Student: The target is a non-specific lipid-transfer protein from Gossypium hirsutum: AVTSGQVTNSLAPCINYLRGSGAGAVPPGCCTGIKSLNSAAQTTPVRQAACRCIKSAAAGITGINFGLASGLPGKCGVNIPYKISPSTDCNSVK

The starting binder is an antibody Fv: VH: EVQLVQSGAEVKKPGASVKVSCKASGYNFKKYFIHWVRQAPGQGLEWIGGIHAESNFPVYRRKFQGRVTMTADTSTSTVYMELSSLRSEDTAVYYCARLDNVSSLDVWGQGTLVTVSS VL: DVQVTQSPSSLSASVGDRVTITCRSSQSDGDDDLNDELSWYLHKPGKAPQLLIYEASNRASGVPDRFSGSGSGTDFTLTISSLQPEDFATYYCMQESFAKNTFGQGTKVEIK

This is the structural model for those sequences.
């Protein structure tokens, strides 16, 4: 299962990148965290739970650039079959 | 063995600042938040904030925003909490604790008594 | 901000009794989907807090099986099935949401 704590510890390295302009490289710890969560999210229910935790985290942090957030999995070599945005319906994640 | 070891007790006057350290060992320090929780005499546990060690990304309880600063030093595996503009109500035992990957504070430091008195 | 309320504030019980402590999380801004991030802690004077239950119902390593947790949504329960003398302590629930932590006000368990 993927919990809020796992999302929190894994994605914290991404936050300063996501609050910035997107200049520069993605921090290595950020991509490591994204890959780790992707590996843990092996079933539809787990991916939906991860989606809800990610939305909750994004709601708690001001200044997140969701354009950068949407592109981030691809920059880390991870294929996410939905767009990360405030409007994503986590119940529709497959 | 995972351990968090805190700096010793402090006595401060109102208006001063205090900086408490928390040294971690036995796990991958970079990958986890360390949180600070205090208990004032006769009171319950109160969360202050936390910091992710590698990213140096802090979160603070709103009550403490503007008075608390947390930093991490990955070279010594140590986090610091500095609380400024101290008041007598800040007298408490301050604990650091690690946030694990199952959303719990699984390892705690021994506590640091901070006494603010005139 | 989320509020977390424990009940009761204190209780007195005998060795061998079944003790139940409840924790209710409330939302400040309309987000109430946090039930699987709830944990329970034991705190004795002069000692650091100790994790008892994580993810609402899982015992931490080394915690006796007389301790159990249950609940979901906004309502959670810690149960001590047969109270022992060493269980005299204050118990806290805590809710975590992306590195923001909220403790209940605590429940002091006194052994008669």
């Amino acid at each position: 299962a993927v919990t809020s704590g796992q999302v929190t510890n894994s994605l914290a390295p991404c936050i300063n990148y996501l609050r910035g302009s997107g200049a520069g490289a993605v921090p290595p710890g950020c991509c490591t965290g994204i890959k780790s969560l992707n590996s843990a999210a092996q079933t539809t229910p787990v991916r939906q739970a991860a989606c809800r935790c990610i939305k909750s985290a994004a709601a708690g942090i001001t200044g997140i650039n969701f354009g950068l957030a949407s592109g981030l999995p691809g920059k880390c070599g991870v294929n996410i079959p939905y767009k990360i945005s405030p409007s994503t319906d986590c119940n529709s994640v497959k | 063995e995972v351990q968090l070891v805190q700096s010793g007790a402090e006595v401060k006057k109102p208006g001063a600042s205090v900086k408490v350290s928390c040294k971690a060992s036995g796990y991958n320090f970079k990958k986890y938040f360390i949180h600070w929780v205090r208990q004032a005499p006769g009171q319950g546990l109160e969360w202050i904030g936390g910091i992710h060690a590698e990213s140096n990304f802090p979160v603070y309880r709103r009550k403490f925003q503007g008075r608390v600063t947390m930093t991490a030093d990955t070279s010594t595996s140590t986090v610091y909490m500095e609380l400024s503009s101290l008041r007598s109500e800040d007298t408490a035992v301050y604990y650091c604790a690690r946030l694990d990957n199952v959303s719990s504070l699984d390892v705690w430091g021994q506590g640091t008594l901070v006494t603010v008195s005139s | 901000d989320v509020q977390v309320t424990q009940s009761p504030s204190s209780l007195s019980a005998s060795v061998g009794d079944r003790v139940t402590i409840t924790c209710r999380s409330s939302q400040s801004d309309g987000d109430d989907d946090l039930n699987d991030e709830l944990s329970w802690y034991l705190h004795k004077p002069g000692k650091a807090p100790q994790l008892l239950i994580y993810e609402a119902s899982n015992r931490a390593s080394g915690v006796p099986d007389r301790f159990s947790g249950s609940g979901s949504g906004t309502d959670f329960t810690l149960t001590i099935s047969s109270l022992q003398p060493e269980d005299f302590a204050t118990y806290y629930c805590m809710q975590e949401s992306f590195a923001k932590n909220t403790f209940g006000q605590g429940t002091k368990v006194e052994i008669k």

How does it sit on the target?

Tutor: The structures and outcomes here all come from computer prediction, and real binding may differ. Numbering is sequential along each chain; H: and L: mark the binder's heavy and light chains, and target residues have no prefix.

The heavy-chain loops gather along the helix bearing Thr8, Asn9 and Ala12, making several hydrogen bonds to Asn9. The light chain bonds to Ser4, while L:Phe98 lies against Thr8, Ile15, Ala57 and Ile61.

Student: Take H:F33L with L:K100R. H:Phe33 rests on Thr8 and Ala12, and L:Lys100 hydrogen-bonds to the Gly60 backbone. Would the pair be worth keeping?

Tutor: No, predicted binding declines. Leucine retains a backbone bond to Asn9 but loses Ala12, and arginine only grazes Gly60. Either loss could outweigh a new salt bridge between L:Asp31 and Lys55.

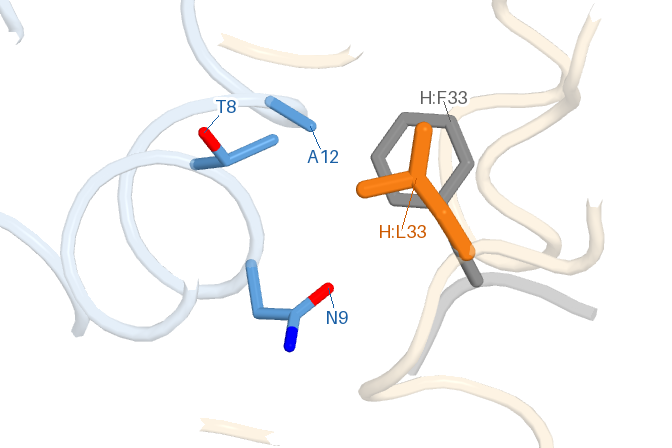
H:F33L beside Thr8, Asn9 and Ala12, with the old side chain gray, the new one orange and target residues blue. Throughout, dashed lines are the polar contacts of just the one model drawn; the text follows the consensus of the predictions, so the two can differ.

Student: H:Tyr32 just brushes Asn9, as L:Glu55 does Thr3. Would H:Y32M with L:E55R be a step backward?

Tutor: No, the prediction is more like standing still. Both new side chains sit more snugly against those partners, but hydrogen bonds to Ser4, Gly5 and Asn9 disappear elsewhere, perhaps cancelling the gains.

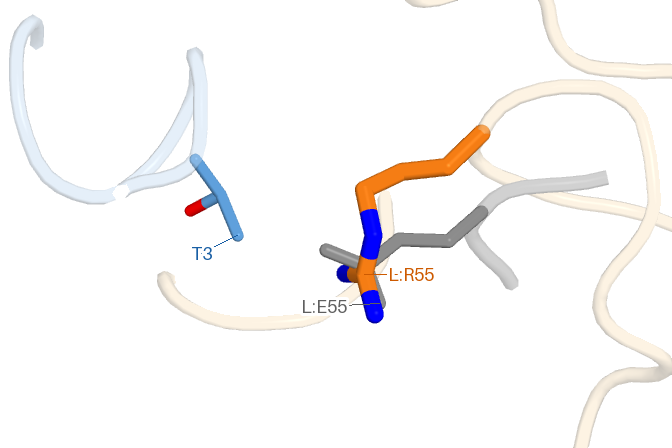
L:E55R beside Thr3.

Student: H:His52 touches Asn9, Ala12 and Pro13 and bonds to the Asn9 backbone. Is a variant combining H:H52N with H:F33L, over Thr8 and Ala12, predicted to bind more strongly?

Tutor: No, it appears to bind far more weakly. No reliable placement emerges, so I can only infer that removing both rings leaves too little surface against the helix.

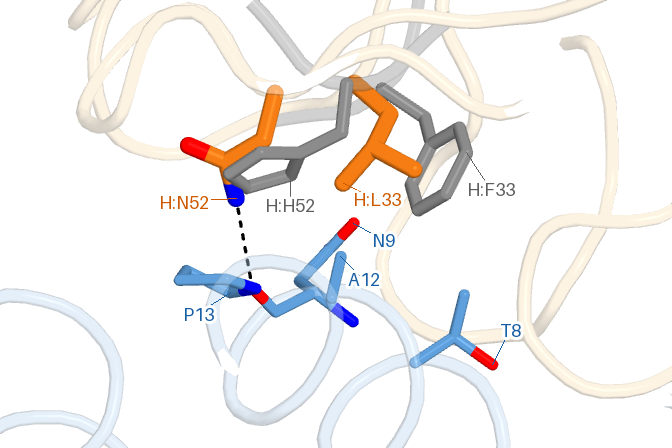
H:F33L and H:H52N with Thr8, Asn9, Ala12 and Pro13.

Student: H:Glu54 skims Pro13 and Gly29, while H:Leu99 meets Thr8 and bonds through its backbone to Asn9. How does H:E54D with H:L99D look for binding?

Tutor: Poor; modelled binding deteriorates sharply, and the binder's position is uncertain. Aspartate may be costly to strip of water where a nonpolar leucine fits, though its effect isn't isolated.

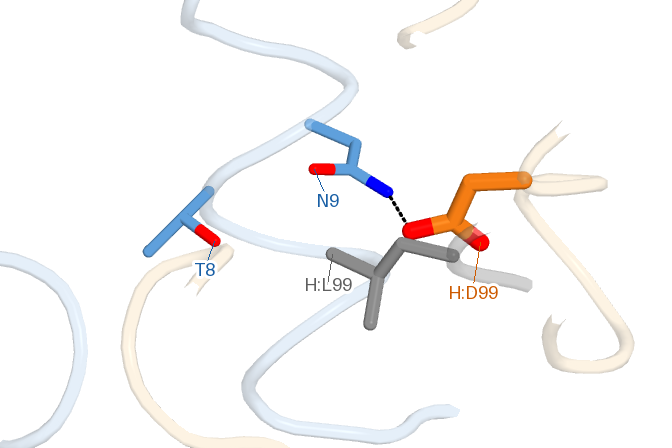
H:L99D near Thr8 and Asn9.

Student: H:Ser103 bonds to the Gly5 backbone, and L:Glu37 to that of Ser4. If H:S103G and L:E37D were adopted, would they be worth keeping?

Tutor: Not especially; predicted binding barely changes, so the starting design remains the incumbent. Aspartate still reaches Ser4. Glycine gives up the Gly5 bond, possibly offset by a new one from L:Glu96 to Thr8.

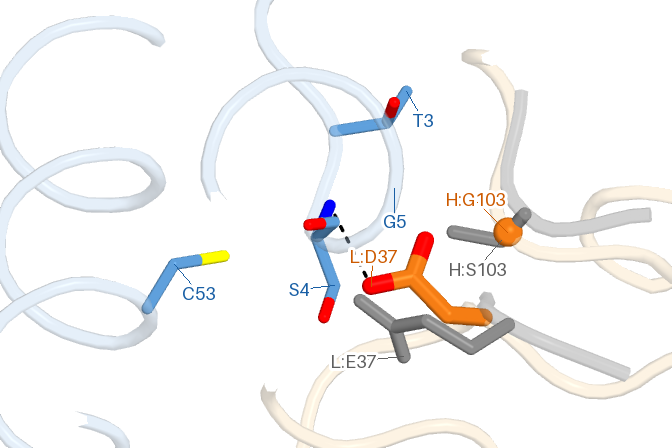
L:E37D and H:S103G around Thr3, Ser4 and Gly5.

Student: H:F33S replaces the ring on Thr8 and Ala12, and L:F98I the one among Thr8, Ile15, Ala57 and Ile61. Would that be a step backward?

Tutor: Yes, computed binding worsens greatly. There is no trustworthy pose to inspect, but serine and isoleucine probably cannot cover the nonpolar surface that two phenylalanines do.

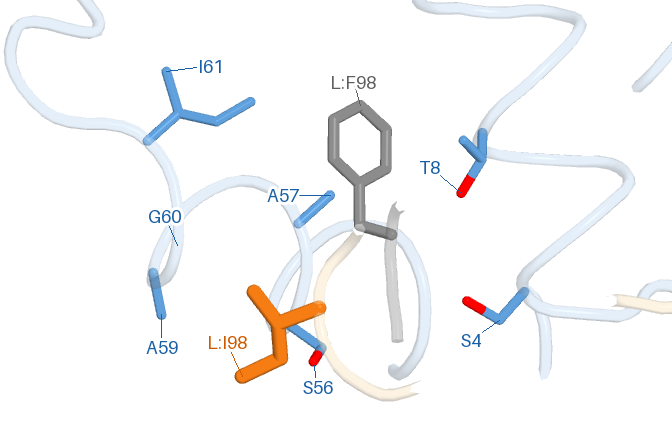
L:F98I overlaid on the incumbent's pose, near Ser4, Thr8, Ala57 and Ile61.

Student: H:Leu99 sits against Thr8, and H:Val102 hardly reaches Thr3. Is the H:L99F and H:V102T variant predicted to bind more strongly?

Tutor: No, it appears much weaker, with no dependable binding geometry. Phenylalanine may be too bulky beside the helix, although the threonine could also disturb the loop.

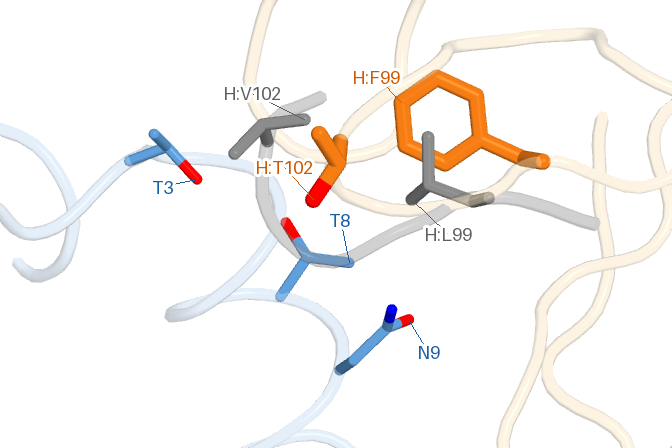
H:L99F and H:V102T with Thr3, Thr8 and Asn9.

Student: How does H:L99H with L:D33Y look? It replaces that same leucine and an aspartate salt-bridged to Arg52.

Tutor: Poor; predicted binding deteriorates. Tyrosine leans on Arg52 without the charge pairing, and histidine makes only glancing contact with Gly5 and Asn9. H:Phe33, H:His52 and H:Asp100 all lose bonds to Asn9, suggesting that the heavy chain is unsettled.

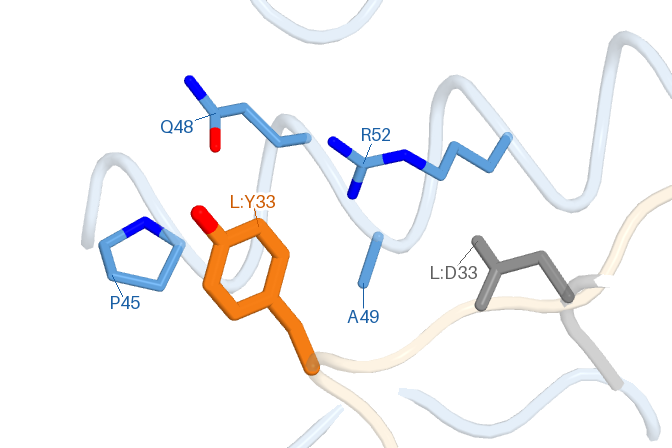
L:D33Y near Gln48, Ala49 and Arg52, with the incumbent overlaid on the variant's pose.

Student: Would H:F33L with H:S103G be worth keeping? They alter the ring over Ala12 and the serine bonded to Gly5.

Tutor: No, binding is expected to decline. Leucine again misses Ala12, and glycine loses the Gly5 bond. Since H:S103G is tolerated alongside L:E37D, suspicion falls mainly on the missing ring.

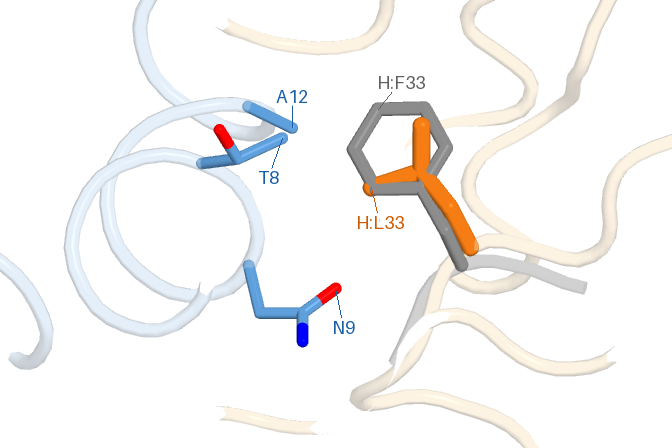
H:F33L with Thr8, Asn9 and Ala12.

Student: The backbone of H:Asp100 bonds to Asn9, and L:Glu96 bonds to Ser4. Would H:D100E with L:E96M be a step backward?

Tutor: No, a predicted step forward, and this variant becomes the incumbent. Both new residues touch the target only lightly, but H:Phe33 settles against Asn9, H:Leu99 meets Gly5, and H:Ser103 gains a bond to the Ser4 backbone. The benefit may come from better seating of these neighbours; neither edit can take sole credit.

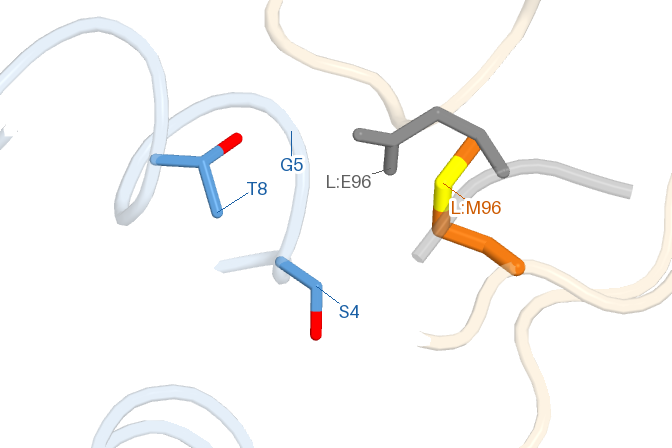
L:E96M near Ser4, Gly5 and Thr8.

Student: In this incumbent, L:Asp33 forms a salt bridge with Lys55, and H:Val102 grazes Thr3. Is H:V102N with L:D33Y predicted to bind more strongly?

Tutor: Yes, it appears to, and both edits carry forward. Tyrosine lies against Lys55 and Ser56, where its broad surface may repay the lost salt bridge. Asparagine still only grazes Thr3, so contacts don't explain any part it plays.

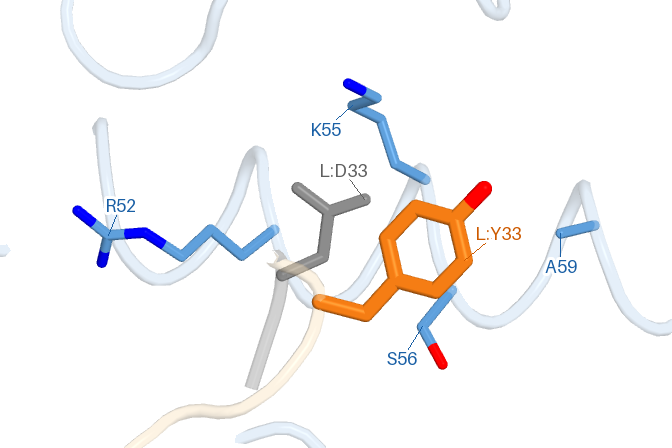
L:D33Y with Arg52, Lys55, Ser56 and Ala59.

Student: H:His52 covers Ala12 and Pro13 and bonds to Asn9; L:Glu37 now touches Thr3 and bonds to Ser4's backbone and side chain. How does H:H52N with L:E37D look?

Tutor: Very poor; computed binding falls steeply, and no convincing pose remains. The earlier tolerance of L:E37D points toward the histidine's loss, although glutamate's reach may matter more in this incumbent.

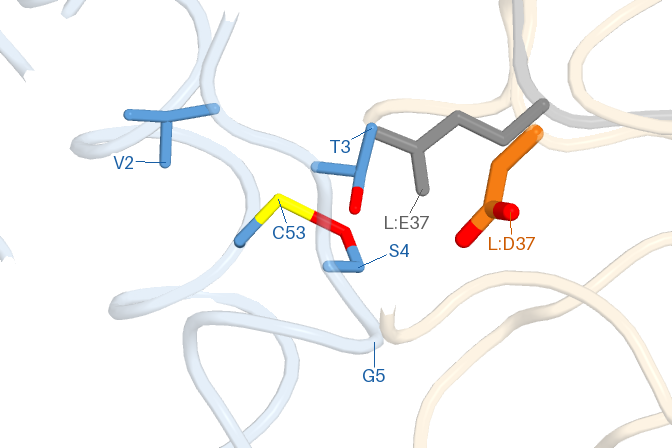
L:E37D overlaid on the incumbent's pose, beside Thr3, Ser4 and Gly5.

Student: H:Phe57 rests on Ile15, Arg19 and Ile61, and L:Tyr33 on Lys55 and Ser56. Would H:F57Y with the reversal L:Y33D be worth keeping?

Tutor: Yes, predicted binding improves, making this the incumbent. H:Tyr57 keeps the ring's contacts and adds a hydrogen bond to the Thr62 backbone, while L:Asp33 touches Arg52. The added hydroxyl is a plausible cause, though the reversal may contribute.

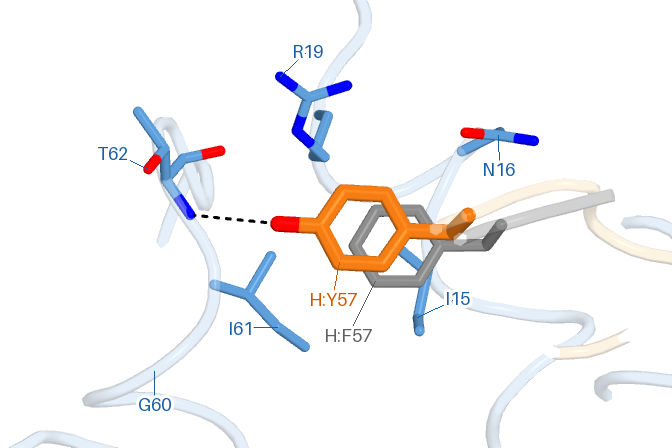
H:F57Y among Ile15, Arg19, Ile61 and Thr62.

Student: Would H:H52V with H:L99N be a step backward? The histidine covers Ala12 and Pro13, and the leucine lies on Gly5.

Tutor: Yes, modelled binding worsens markedly. Valine keeps Ala12 but misses Pro13; asparagine keeps the backbone bond to Asn9 but loses the fit against Gly5. H:Glu54 picks up Pro13, apparently without making up the difference.

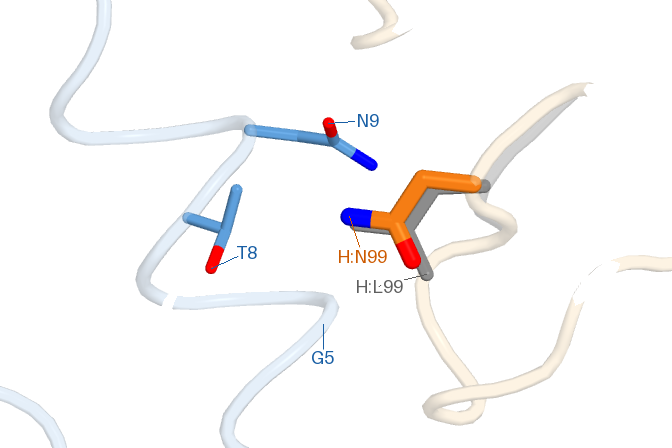
H:L99N beside Gly5, Thr8 and Asn9.

Student: H:H52Q changes that same histidine, and H:E100D shortens a residue lightly touching Gly5 and Asn9. Is this variant predicted to bind more strongly?

Tutor: No, it appears far weaker. Glutamine touches Ala12 and bonds to the Asn9 backbone, yet misses Pro13, and H:Asn101 loses its backbone bond to Gln6. A new hydrogen bond seems insufficient when the surrounding fit suffers.

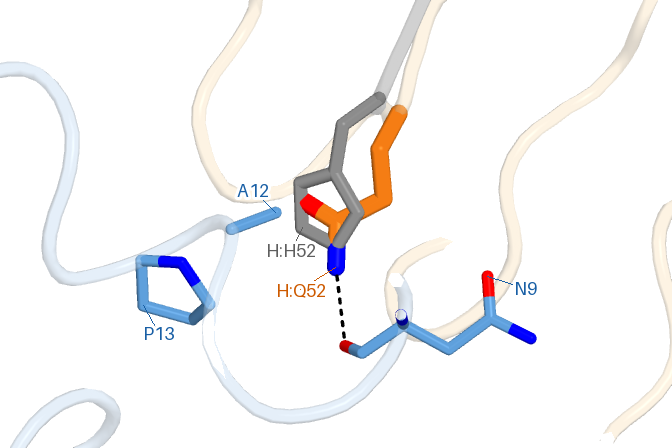
H:H52Q with Asn9, Ala12 and Pro13.

Student: H:Tyr57 spans Ile15, Arg19, Ile61 and Thr62, and L:Asp33 touches Arg52. How does H:Y57E with L:D33F look?

Tutor: Poor; predicted binding deteriorates greatly. Glutamate keeps Ile15 and forms a salt bridge with Arg19, but loses Ile61 and Thr62. Phenylalanine meets Lys55, Ser56 and Ala59, resembling the earlier tyrosine there, so the loss of the ring at H:57 is the likelier cause.

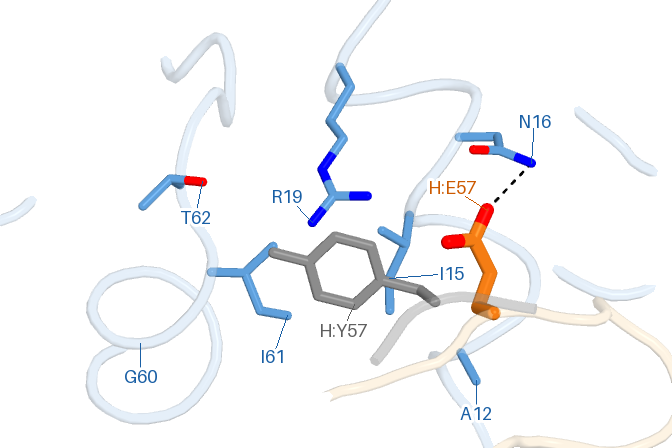
H:Y57E among Ile15, Arg19, Ile61 and Thr62.

Student: H:Phe33 covers Thr8 and Ala12, and H:Ser103 bonds to the Ser4 and Gly5 backbones. Would H:F33H with H:S103A be a step backward?

Tutor: Yes, a large one in the prediction. Histidine adds a bond to Asn9 but loses Ala12, and alanine has no hydroxyl to make serine's bonds. Both losses may matter.

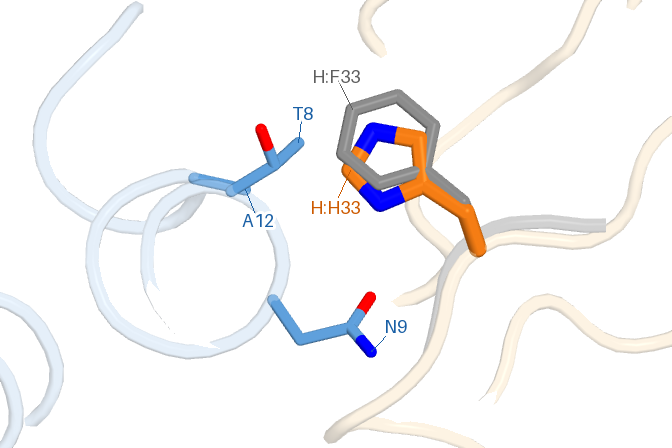
H:F33H beside Thr8, Asn9 and Ala12.

Student: Which design comes out best overall?

Tutor: The one carrying H:F57Y, H:D100E, H:V102N and L:E96M, with L:Asp33 restored. Its interface is confidently modelled, and it is predicted to bind far better than the start: VH: EVQLVQSGAEVKKPGASVKVSCKASGYNFKKYFIHWVRQAPGQGLEWIGGIHAESNYPVYRRKFQGRVTMTADTSTSTVYMELSSLRSEDTAVYYCARLENNSSLDVWGQGTLVTVSS VL: DVQVTQSPSSLSASVGDRVTITCRSSQSDGDDDLNDELSWYLHKPGKAPQLLIYEASNRASGVPDRFSGSGSGTDFTLTISSLQPEDFATYYCMQMSFAKNTFGQGTKVEIK

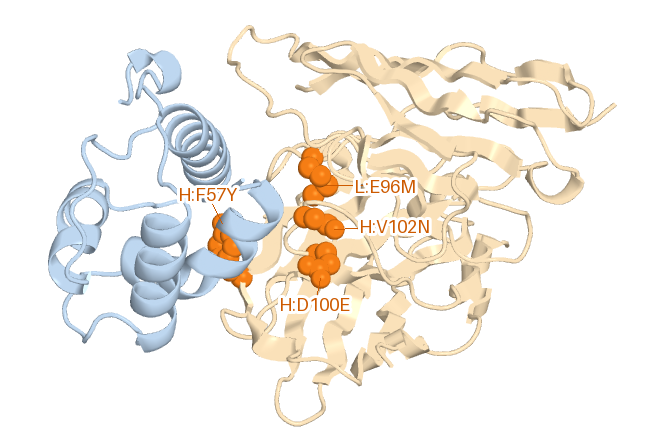
The final complex, with the target pale blue, the binder pale orange and side chains that differ from the start as orange spheres.

Student: What does this target want from a binder?

Tutor: The predictions favor rings against its small and nonpolar residues: H:Phe33 on Thr8 and Ala12, H:His52 on Ala12 and Pro13, and L:Phe98 among Thr8, Ala57, Gly60 and Ile61. H:Tyr57 covers Ile15, Arg19 and Ile61 while also bonding to Thr62.

They also favor a moderately sized nonpolar residue, H:Leu99, against Gly5, surrounded by hydrogen bonds. H:Asn101, never varied, holds Thr3, Gln6 and Asn9, while H:Ser103 and L:Glu37 engage Ser4. There seems to be more freedom at L:33 and at the lightly touching H:100, H:102 and L:96.

Because the edits come in pairs, these preferences are inferences. The predictions argue against replacing H:Phe33 or H:His52 with smaller side chains, putting polar, charged or bulky residues at H:99, and trading a well-seated ring for a lone hydrogen bond or salt bridge.